Client: The target is a Rap1a immunity protein domain-containing protein from Chromatiaceae.

Target sequence: MTLANLLIVSFCAALAGSASAVESEDLRFDTTEDLYQVCAADPASPAQLACTGFIEATVQYHDGVADRTEMKRLICYPSGATIADGREAFLRWAEDNKDDATLMGEQPVVGLVRSLANAFPCR

Starting minibinder: MDLEDKIALLKLVFVYFEATIDDEEEFKKKFKKLVKSFSKNMSKDEKKIMKKELLKVAKLMNDEEAEEFMEDLFKDYQ

Modelled complex:
């Protein structure tokens, strides 16, 4: 086994691992940190659709649960505010909290609602 | 977040987890961890209020199992 053959095998394995780790399946998010990475991706990336779709769905779920369970509303979007404003609010919140492993390790919906409630409070 | 905001967020997450987590043991583990984190600085009276309010949403989702679930959830807080 030559030195060149060993480097080729190591290089292919590293590339395959890296490519697999950053492919379309990396648009799944299990934590607030994962959602932060998805929402911070290049604006032209498909990740932006996953980010904005999740924000839209979360706001609709929040409104639906608040109406059905008489839960106190946490998020009150002002007139004219957009999903992009929600994305920006989440990115700012996540940057400010990126070193808090407890907050960033919570489920994505938890971190997103914390951030939107901070930016768009009902009082 | 004040107490009312924390309770509201926990209610939202309870409904969300009920809809999205099929494995009951995974649900309990994740929700218990979240409740523990949210209640860390709560007084005894605040924890009592939180337990009462969470029971309401648990009964709405599954009345038969709600009280046992809440007893199990709060067993380790005392």
């Amino acid at each position: 086994m030559t030195l060149a053959n060993l480097l080729i095998v190591s290089f292919c394995a590293a590339l395959a691992g890296s490519a697999s780790a950053v492919e379309s399946e990396d648009l799944r998010f299990d934590t607030t940190e994962d959602l932060y990475q998805v929402c911070a991706a290049d604006p032209a990336s498909p990740a932006q659709l996953a980010c904005t779709g999740f924000i839209e769905a979360t706001v609709q779920y929040h409104d639906g649960v608040a109406d059905r369970t008489e839960m106190k509303r946490l998020i009150c979007y002002p007139s004219g505010a957009t999903i992009a404003d929600g994305r920006e609010a989440f990115l700012r919140w996540a940057e400010d909290n990126k070193d808090d492993a407890t907050l960033m390790g919570e489920q994505p919906v938890v971190g997103l609602v914390r951030s939107l409630a901070n930016a768009f409070p009902c009082r | 977040m004040d107490l009312e905001d924390k309770i509201a967020l926990l209610k939202l997450v309870f409904v969300y987890f009920e809809a999205t987590i099929d494995d009951e043991e995974e649900f309990k583990k994740k929700f218990k961890k979240l409740v523990k984190s949210f209640s860390k600085n709560m007084s005894k009276d605040e924890k009592k209020i939180m337990k009462k309010e969470l029971l309401k949403v648990a009964k709405l989702m599954n009345d038969e199992e709600a009280e046992e679930f809440m007893e199990d959830l709060f067993k380790d807080y005392q």

Consultant: Nothing here has been measured in an assay; the structures and all effects on binding are a model's predictions.

Client: The first step is L12F. In the binder's first helix, Leu12 lies against the target's Tyr61, His62, Val65, Met71 and Val113. What happens?

Consultant: Computed binding goes up, and this design becomes the current lead. Phe12 keeps those neighbours and also reaches target Val109. The larger ring probably fills this mostly hydrophobic pocket more completely.

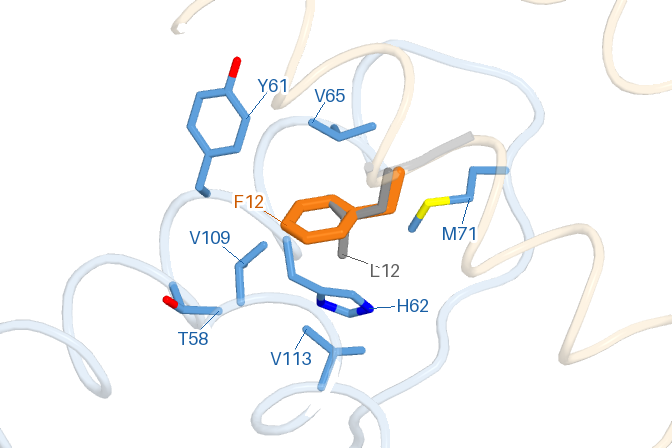
L12F, with the old side chain gray, the new one orange, and target residues including Tyr61, Val65, Met71 and Val109 blue. Throughout, dashed lines are the polar contacts of just the one model drawn; some don't hold up in repeat predictions, and the text doesn't count them.

Client: What about F12L, V15L, Y16H and D22P together? Binder Phe12 occupies that pocket, Val15 meets target Tyr61 and Val65, and binder Tyr16 meets target Tyr61 and Val109. Asp22, in a binder loop, has no lasting contact.

Consultant: That comes out far behind in the prediction. Leu12 lacks the contacts with target Met71 and Val109, and His16 loses target Tyr61, although Leu15 adds a backbone hydrogen bond to that tyrosine. Binder Leu60 also leaves target Thr69. Thinner hydrophobic packing may be responsible, but no single change can be blamed.

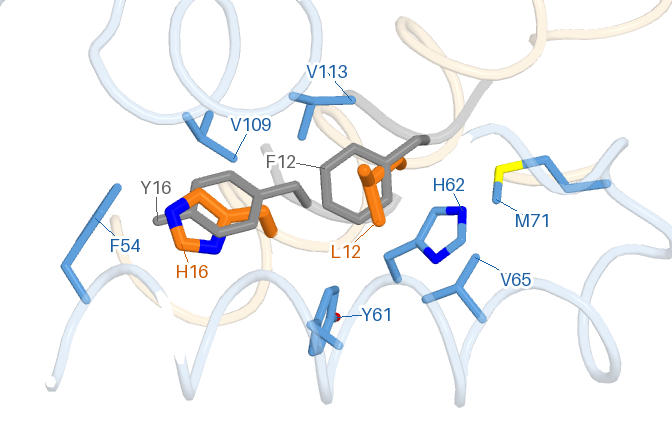
F12L and Y16H, with target Tyr61, Val65, Met71 and Val109.

Client: And V15R alone, replacing the binder valine beside target Tyr61 and Val65?

Consultant: Computed binding drops sharply. Arg15 only grazes target Tyr61, Val65 and Thr69, and binder Leu60 loses its contact with that threonine. A long, charged side chain seems poorly suited to this largely nonpolar patch.

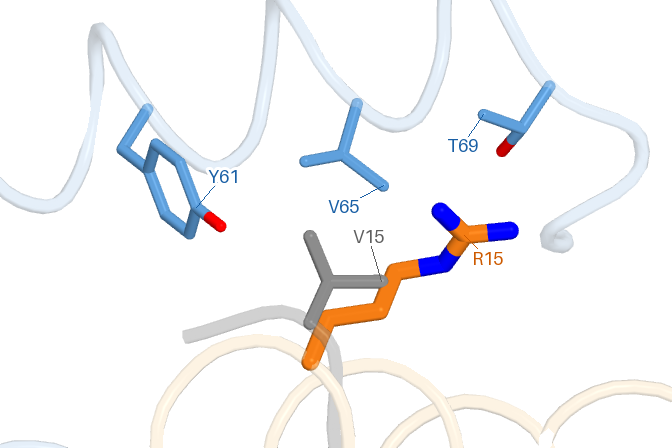
V15R beside target Tyr61, Val65 and Thr69.

Client: Next are V13A, Y16F, A66V and Q78N. Binder Val13 brushes target Val110, and Tyr16 rests on target Tyr61 and Val109. The binder's Ala66, in helix four, and terminal Gln78 have no regular target partners.

Consultant: The combination comes out ahead in the prediction, and all four changes carry forward. Ala13 and Phe16 keep the same partners, while binder Leu9 gains target Val110 and binder Lys30 gains target Gln107. Shedding the tyrosine hydroxyl may make the ring easier to bury, though this step does not isolate that effect.

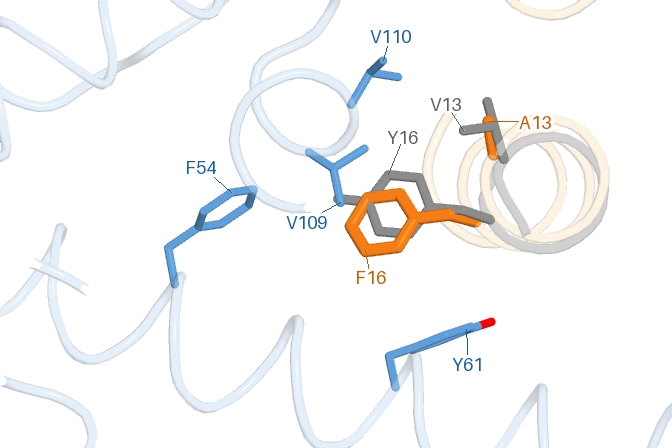
Y16F and V13A, with target Phe54, Tyr61, Val109 and Val110.

Client: What does F17A do? Phe17, in the binder's first helix, sits against target Gln107 and Val110.

Consultant: It is predicted to be strongly deleterious. Ala17 loses target Val110 and hardly reaches Gln107. Binder Phe12 picks up target Thr58, but that apparently cannot replace the surface the missing ring covers.

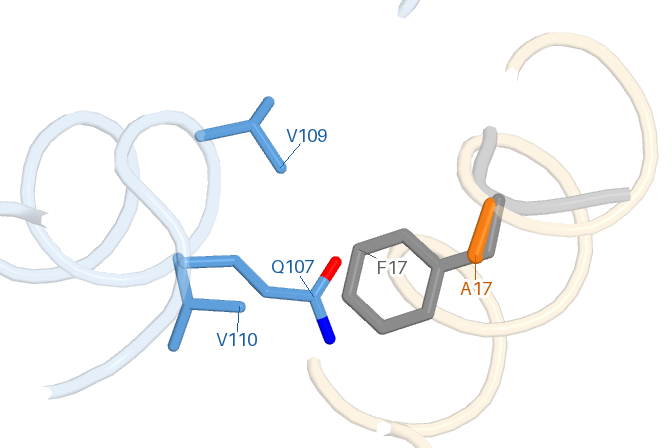
F17A with target Gln107, Val109 and Val110.

Client: How about S43N, at a binder loop serine with no persistent target contact?

Consultant: Computed binding is about the same, so the current lead stays. Asn43 does not engage the target either, which probably explains the tolerance, even though binder Val15 slips off target Tyr61.

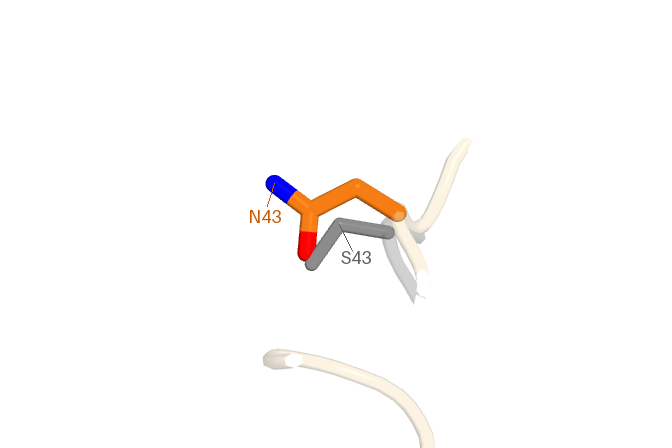
S43N, with no target residue near enough to draw.

Client: Then F17M with E18F? Binder Phe17 contacts target Gln107 and Val110, while its neighbour Glu18 has no stable partner there.

Consultant: This pair falls behind in the prediction. Met17 retains target Gln107 but loses Val110, and Phe18 finds no partner. Binder Lys30 loses its contact too, although binder Phe12 and Phe16 gain target Thr58 and Phe54, respectively. Flexible methionine may be an incomplete substitute for a broad ring, but E18F could also contribute.

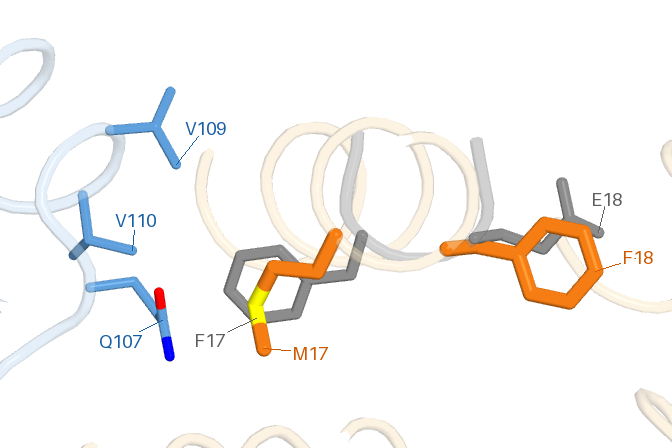
F17M and E18F, with target Gln107, Val109 and Val110.

Client: The next step pairs N62G, in a binder loop, with F74M, in helix four. Neither original residue consistently touches the target.

Consultant: The pair is predicted to be beneficial and joins the current lead. Neither new residue engages the target, but Val57 in binder helix three now meets target Thr69. Glycine's flexibility or altered internal packing might let that helix settle differently; the contacts offer no direct explanation.

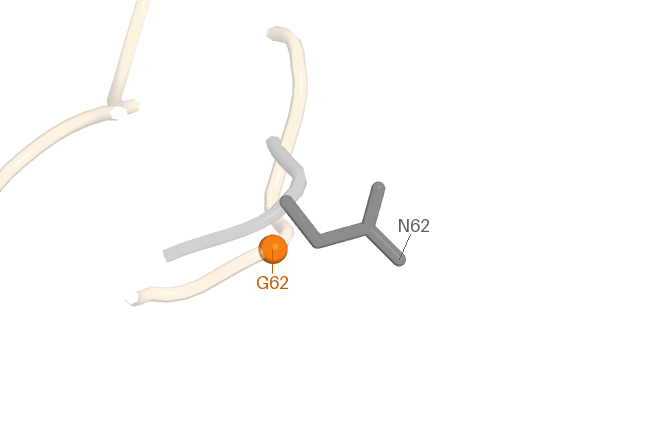
N62G, with no target residue within drawing range.

Client: What about L9Q and F17D? In the binder's first helix, Leu9 nestles against target Leu74 and Val113, and Phe17 against target Gln107 and Val110.

Consultant: Computed binding goes down steeply. The model cannot place the binder reliably, so there are no new contacts to interpret. Burying an amide and a carboxylate against nonpolar side chains is probably costly, though their shares cannot be separated.

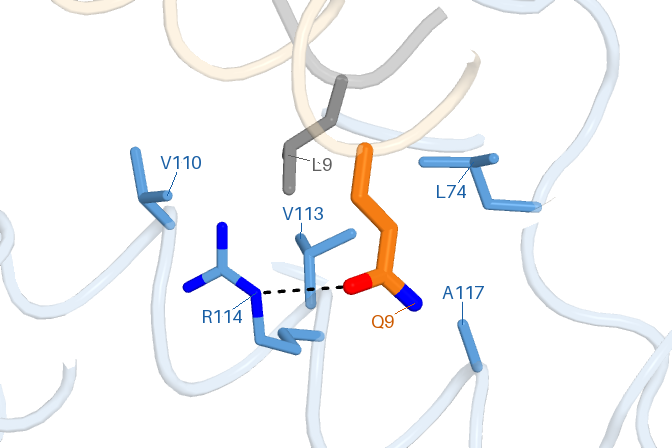
L9Q with target residues including Leu74, Val110 and Val113.

Client: And F12N? Binder Phe12 is surrounded by target Tyr61, His62, Val65, Met71, Val109 and Val113.

Consultant: It lands far behind in the prediction, with no trustworthy bound arrangement. Small, polar asparagine would likely leave the pocket underfilled while giving up hydrogen bonds to water. That a single change does this suggests Phe12 is an anchor.

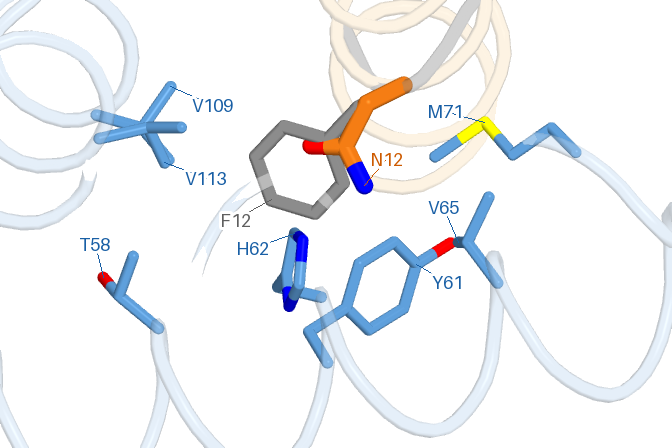
F12N among target Tyr61, His62, Val65, Met71, Val109 and Val113.

Client: What happens with L60T? Leu60, in the binder's third helix, leans on target Thr69.

Consultant: The change is predicted to be neutral and is not kept. The shorter Thr60 only skims target Thr69, suggesting that close packing from this position contributes little.

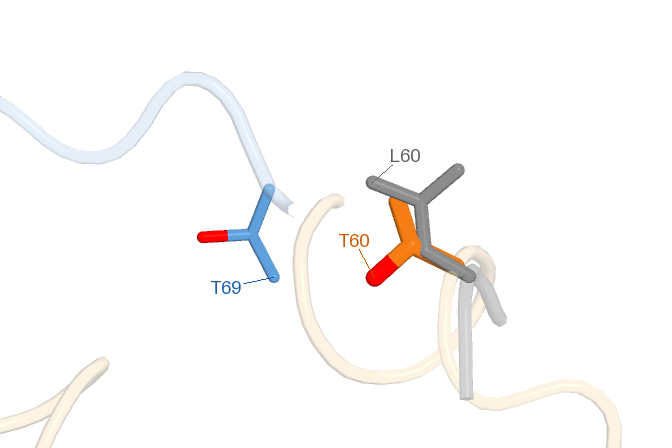
L60T beside target Thr69.

Client: Now take L9S, L34R, F38Y and L60Q. Binder Leu9 touches target Leu74 and Val113, and Leu60 touches target Thr69. From binder helix two, Leu34 meets target Glu106 and Val110, and Phe38 meets target Val110 and Arg114.

Consultant: Together they are predicted to be highly deleterious, and the binder's placement becomes uncertain. Each change adds polarity where a hydrophobic side chain meets the target, plausibly eroding the packing around target Val110 and Val113. Which matters most is unresolved.

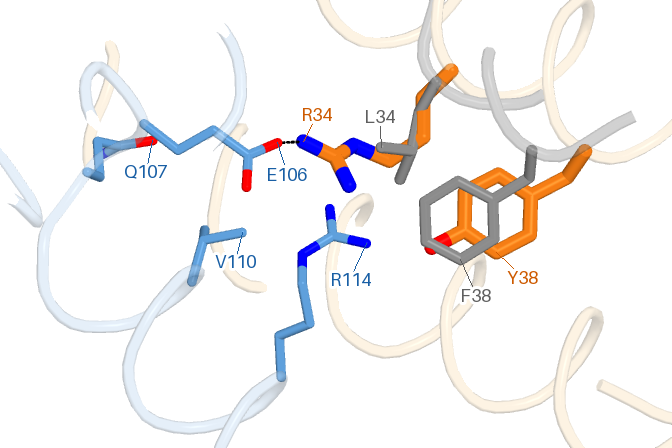
L34R and F38Y, with target Glu106, Gln107, Val110 and Arg114.

Client: How do A13E, F16L, F17Q and K30R fare? Binder Ala13 lightly touches target Val110, and Phe16 covers target Tyr61 and Val109. Binder Phe17 meets target Val110 and Gln107, sharing the latter with Lys30 of binder helix two.

Consultant: Computed binding falls a long way. Glu13 presses on target Val110 but brings its negative charge near target Glu106. Leu16 keeps its partners and adds target Gln107, which Gln17 scarcely reaches and Arg30 leaves. Binder Leu9, Leu34 and Phe38 lose some of their original packing, while new contacts include a hydrogen bond from binder Thr20 to target Gln107. Charge repulsion and the missing rings are both plausible causes.

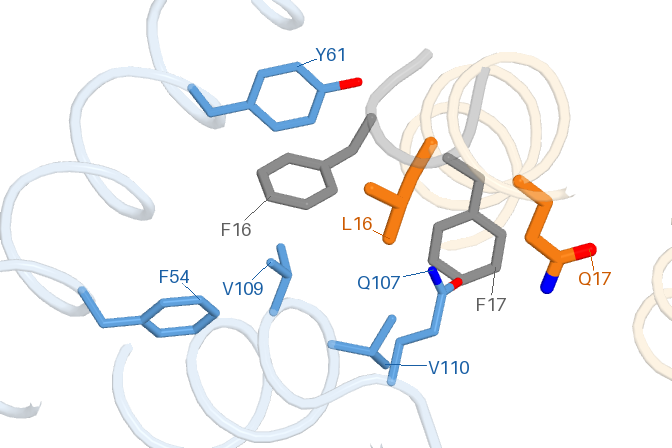
F16L and F17Q, with target Tyr61, Gln107, Val109 and Val110.

Client: What of E65D? Glu65, in binder helix four, makes no sustained contact with the target.

Consultant: It comes out level in the prediction, leaving the current lead in place. Asp65 keeps the charge and also lacks a target partner, so the interface presumably feels little difference.

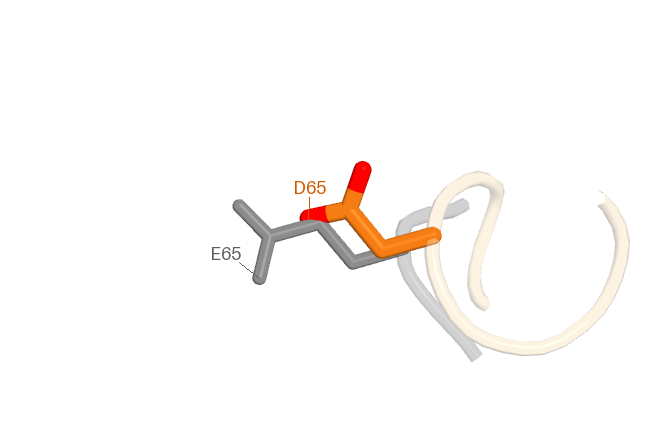
E65D, with no target residue close enough to show.

Client: Next come D2E, E4D, L9I and S37H. Near the binder's N-terminus, Asp2 brushes target Lys72, with which binder Glu4 forms a salt bridge. Leu9 contacts target Leu74 and Val113, and Ser37 in binder helix two grazes target Thr102 and Glu106.

Consultant: The prediction puts this set far behind. Glu2 loses contact, Asp4 preserves the salt bridge, and His37 hydrogen-bonds to target Glu106. Ile9 loses target Val113, while binder Phe12 and Phe17 lose target Met71 and Val110, respectively, though binder Ala19 gains target Tyr61. Isoleucine branches close to the backbone and may shift how the helix sits, but it is not tested alone.

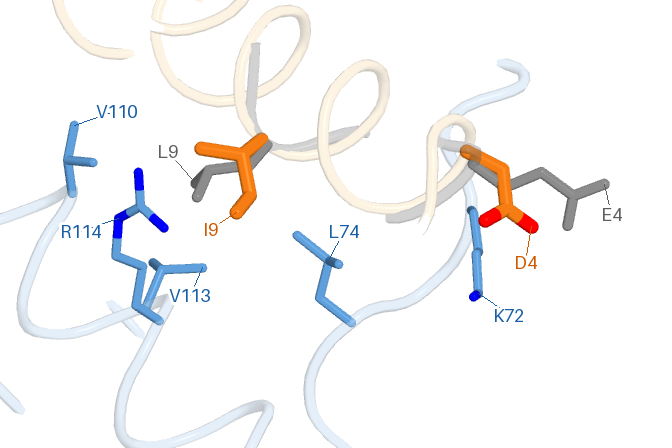
L9I and E4D, with target Lys72, Leu74, Val110 and Val113.

Client: And D5Q with L60F? Binder Asp5 forms a salt bridge with target Lys72 and touches target Leu74, while Leu60 meets target Thr69.

Consultant: Computed binding holds roughly steady, and neither change is adopted. Gln5 keeps target Leu74 but gives up the salt bridge. Phe60 spans target Arg68 and Thr69, as binder Val57 loses the latter. Target Glu70 gains a salt bridge with binder Lys56 but also sits near the like-charged binder Glu53. Gains and losses may cancel, or all may be minor.

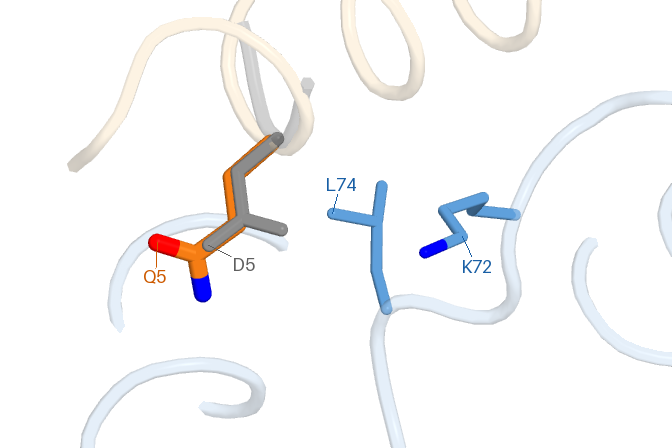
D5Q with target Lys72 and Leu74.

Client: What does F16V do, given that binder Phe16 lies against target Tyr61 and Val109?

Consultant: Computed binding goes down. Val16 loses target Tyr61 and makes only glancing contact with Val109, although binder Phe12 gains target Thr58. Valine seems too short to span the patch, and it is also less suited to a helix.

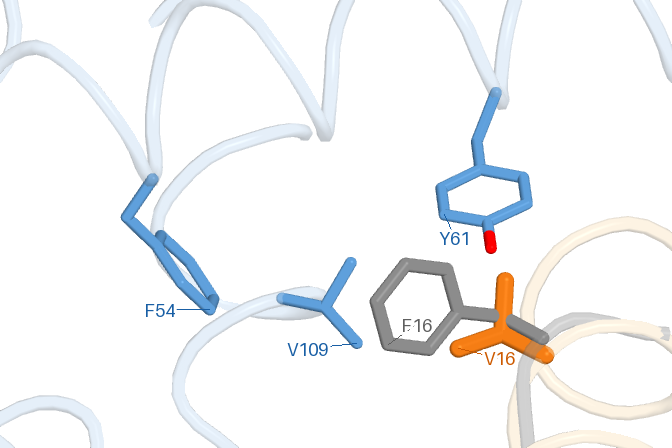
F16V with target Phe54, Tyr61 and Val109.

Client: And A8I? Ala8, in the binder's first helix, tucks against target Lys72 and Leu74.

Consultant: That is predicted to be deleterious. Ile8 keeps those partners, but binder Glu4 loses its salt bridge, and binder Phe12 and Val57 lose target Met71 and Thr69, respectively. The extra bulk probably props apart a closely fitting region.

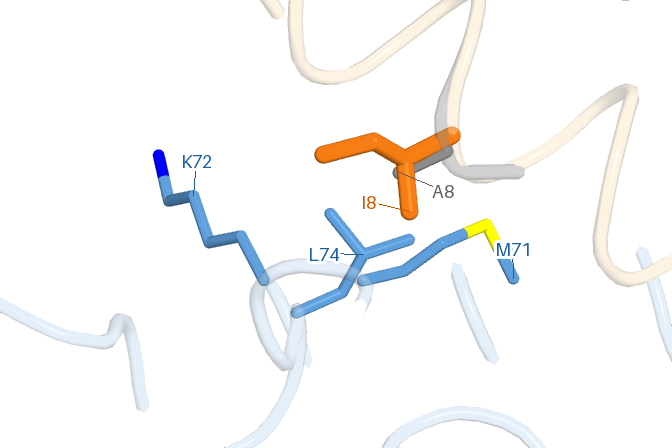
A8I with target Met71, Lys72 and Leu74.

Client: Which design is best overall?

Consultant: The current lead, carrying L12F, V13A, Y16F, N62G, A66V, F74M and Q78N. It comes out far ahead of the start in the prediction, with a confidently modelled interface.

Final sequence: MDLEDKIALLKFAFVFFEATIDDEEEFKKKFKKLVKSFSKNMSKDEKKIMKKELLKVAKLMGDEEVEEFMEDLMKDYN

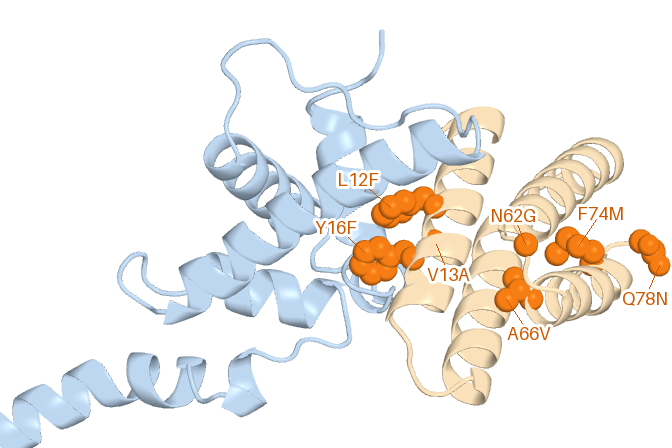
The final complex, with the target pale blue, the binder pale orange, and side chains that differ from the start as orange spheres.

Client: So what does this target want from a binder?

Consultant: The predictions favor a closely fitted hydrophobic face on the binder's first helix. Single changes give the clearest support for Phe12 in the pocket around target Tyr61, Val65 and Val113, Phe16 across target Tyr61 and Val109, and Phe17 against target Gln107 and Val110. They also favor small alanine over isoleucine at binder position 8, and valine over arginine at 15.

Binder Leu9, Leu34 and Phe38 extend that face and appear worth keeping, though the evidence comes from combined changes. Binder Glu4 and Asp5 pair with target Lys72, but the Asp5 bridge seems dispensable, at least alongside L60F. Binder positions 43, 60 and 65 tolerate some variation, and the Gly62 and Met74 pair suggests that residues outside the interface can improve computed binding.

The predictions argue against shrinking the aromatic anchors, crowding binder position 8, putting polar or charged groups on the hydrophobic face and, more tentatively, placing a negative charge near target Glu106.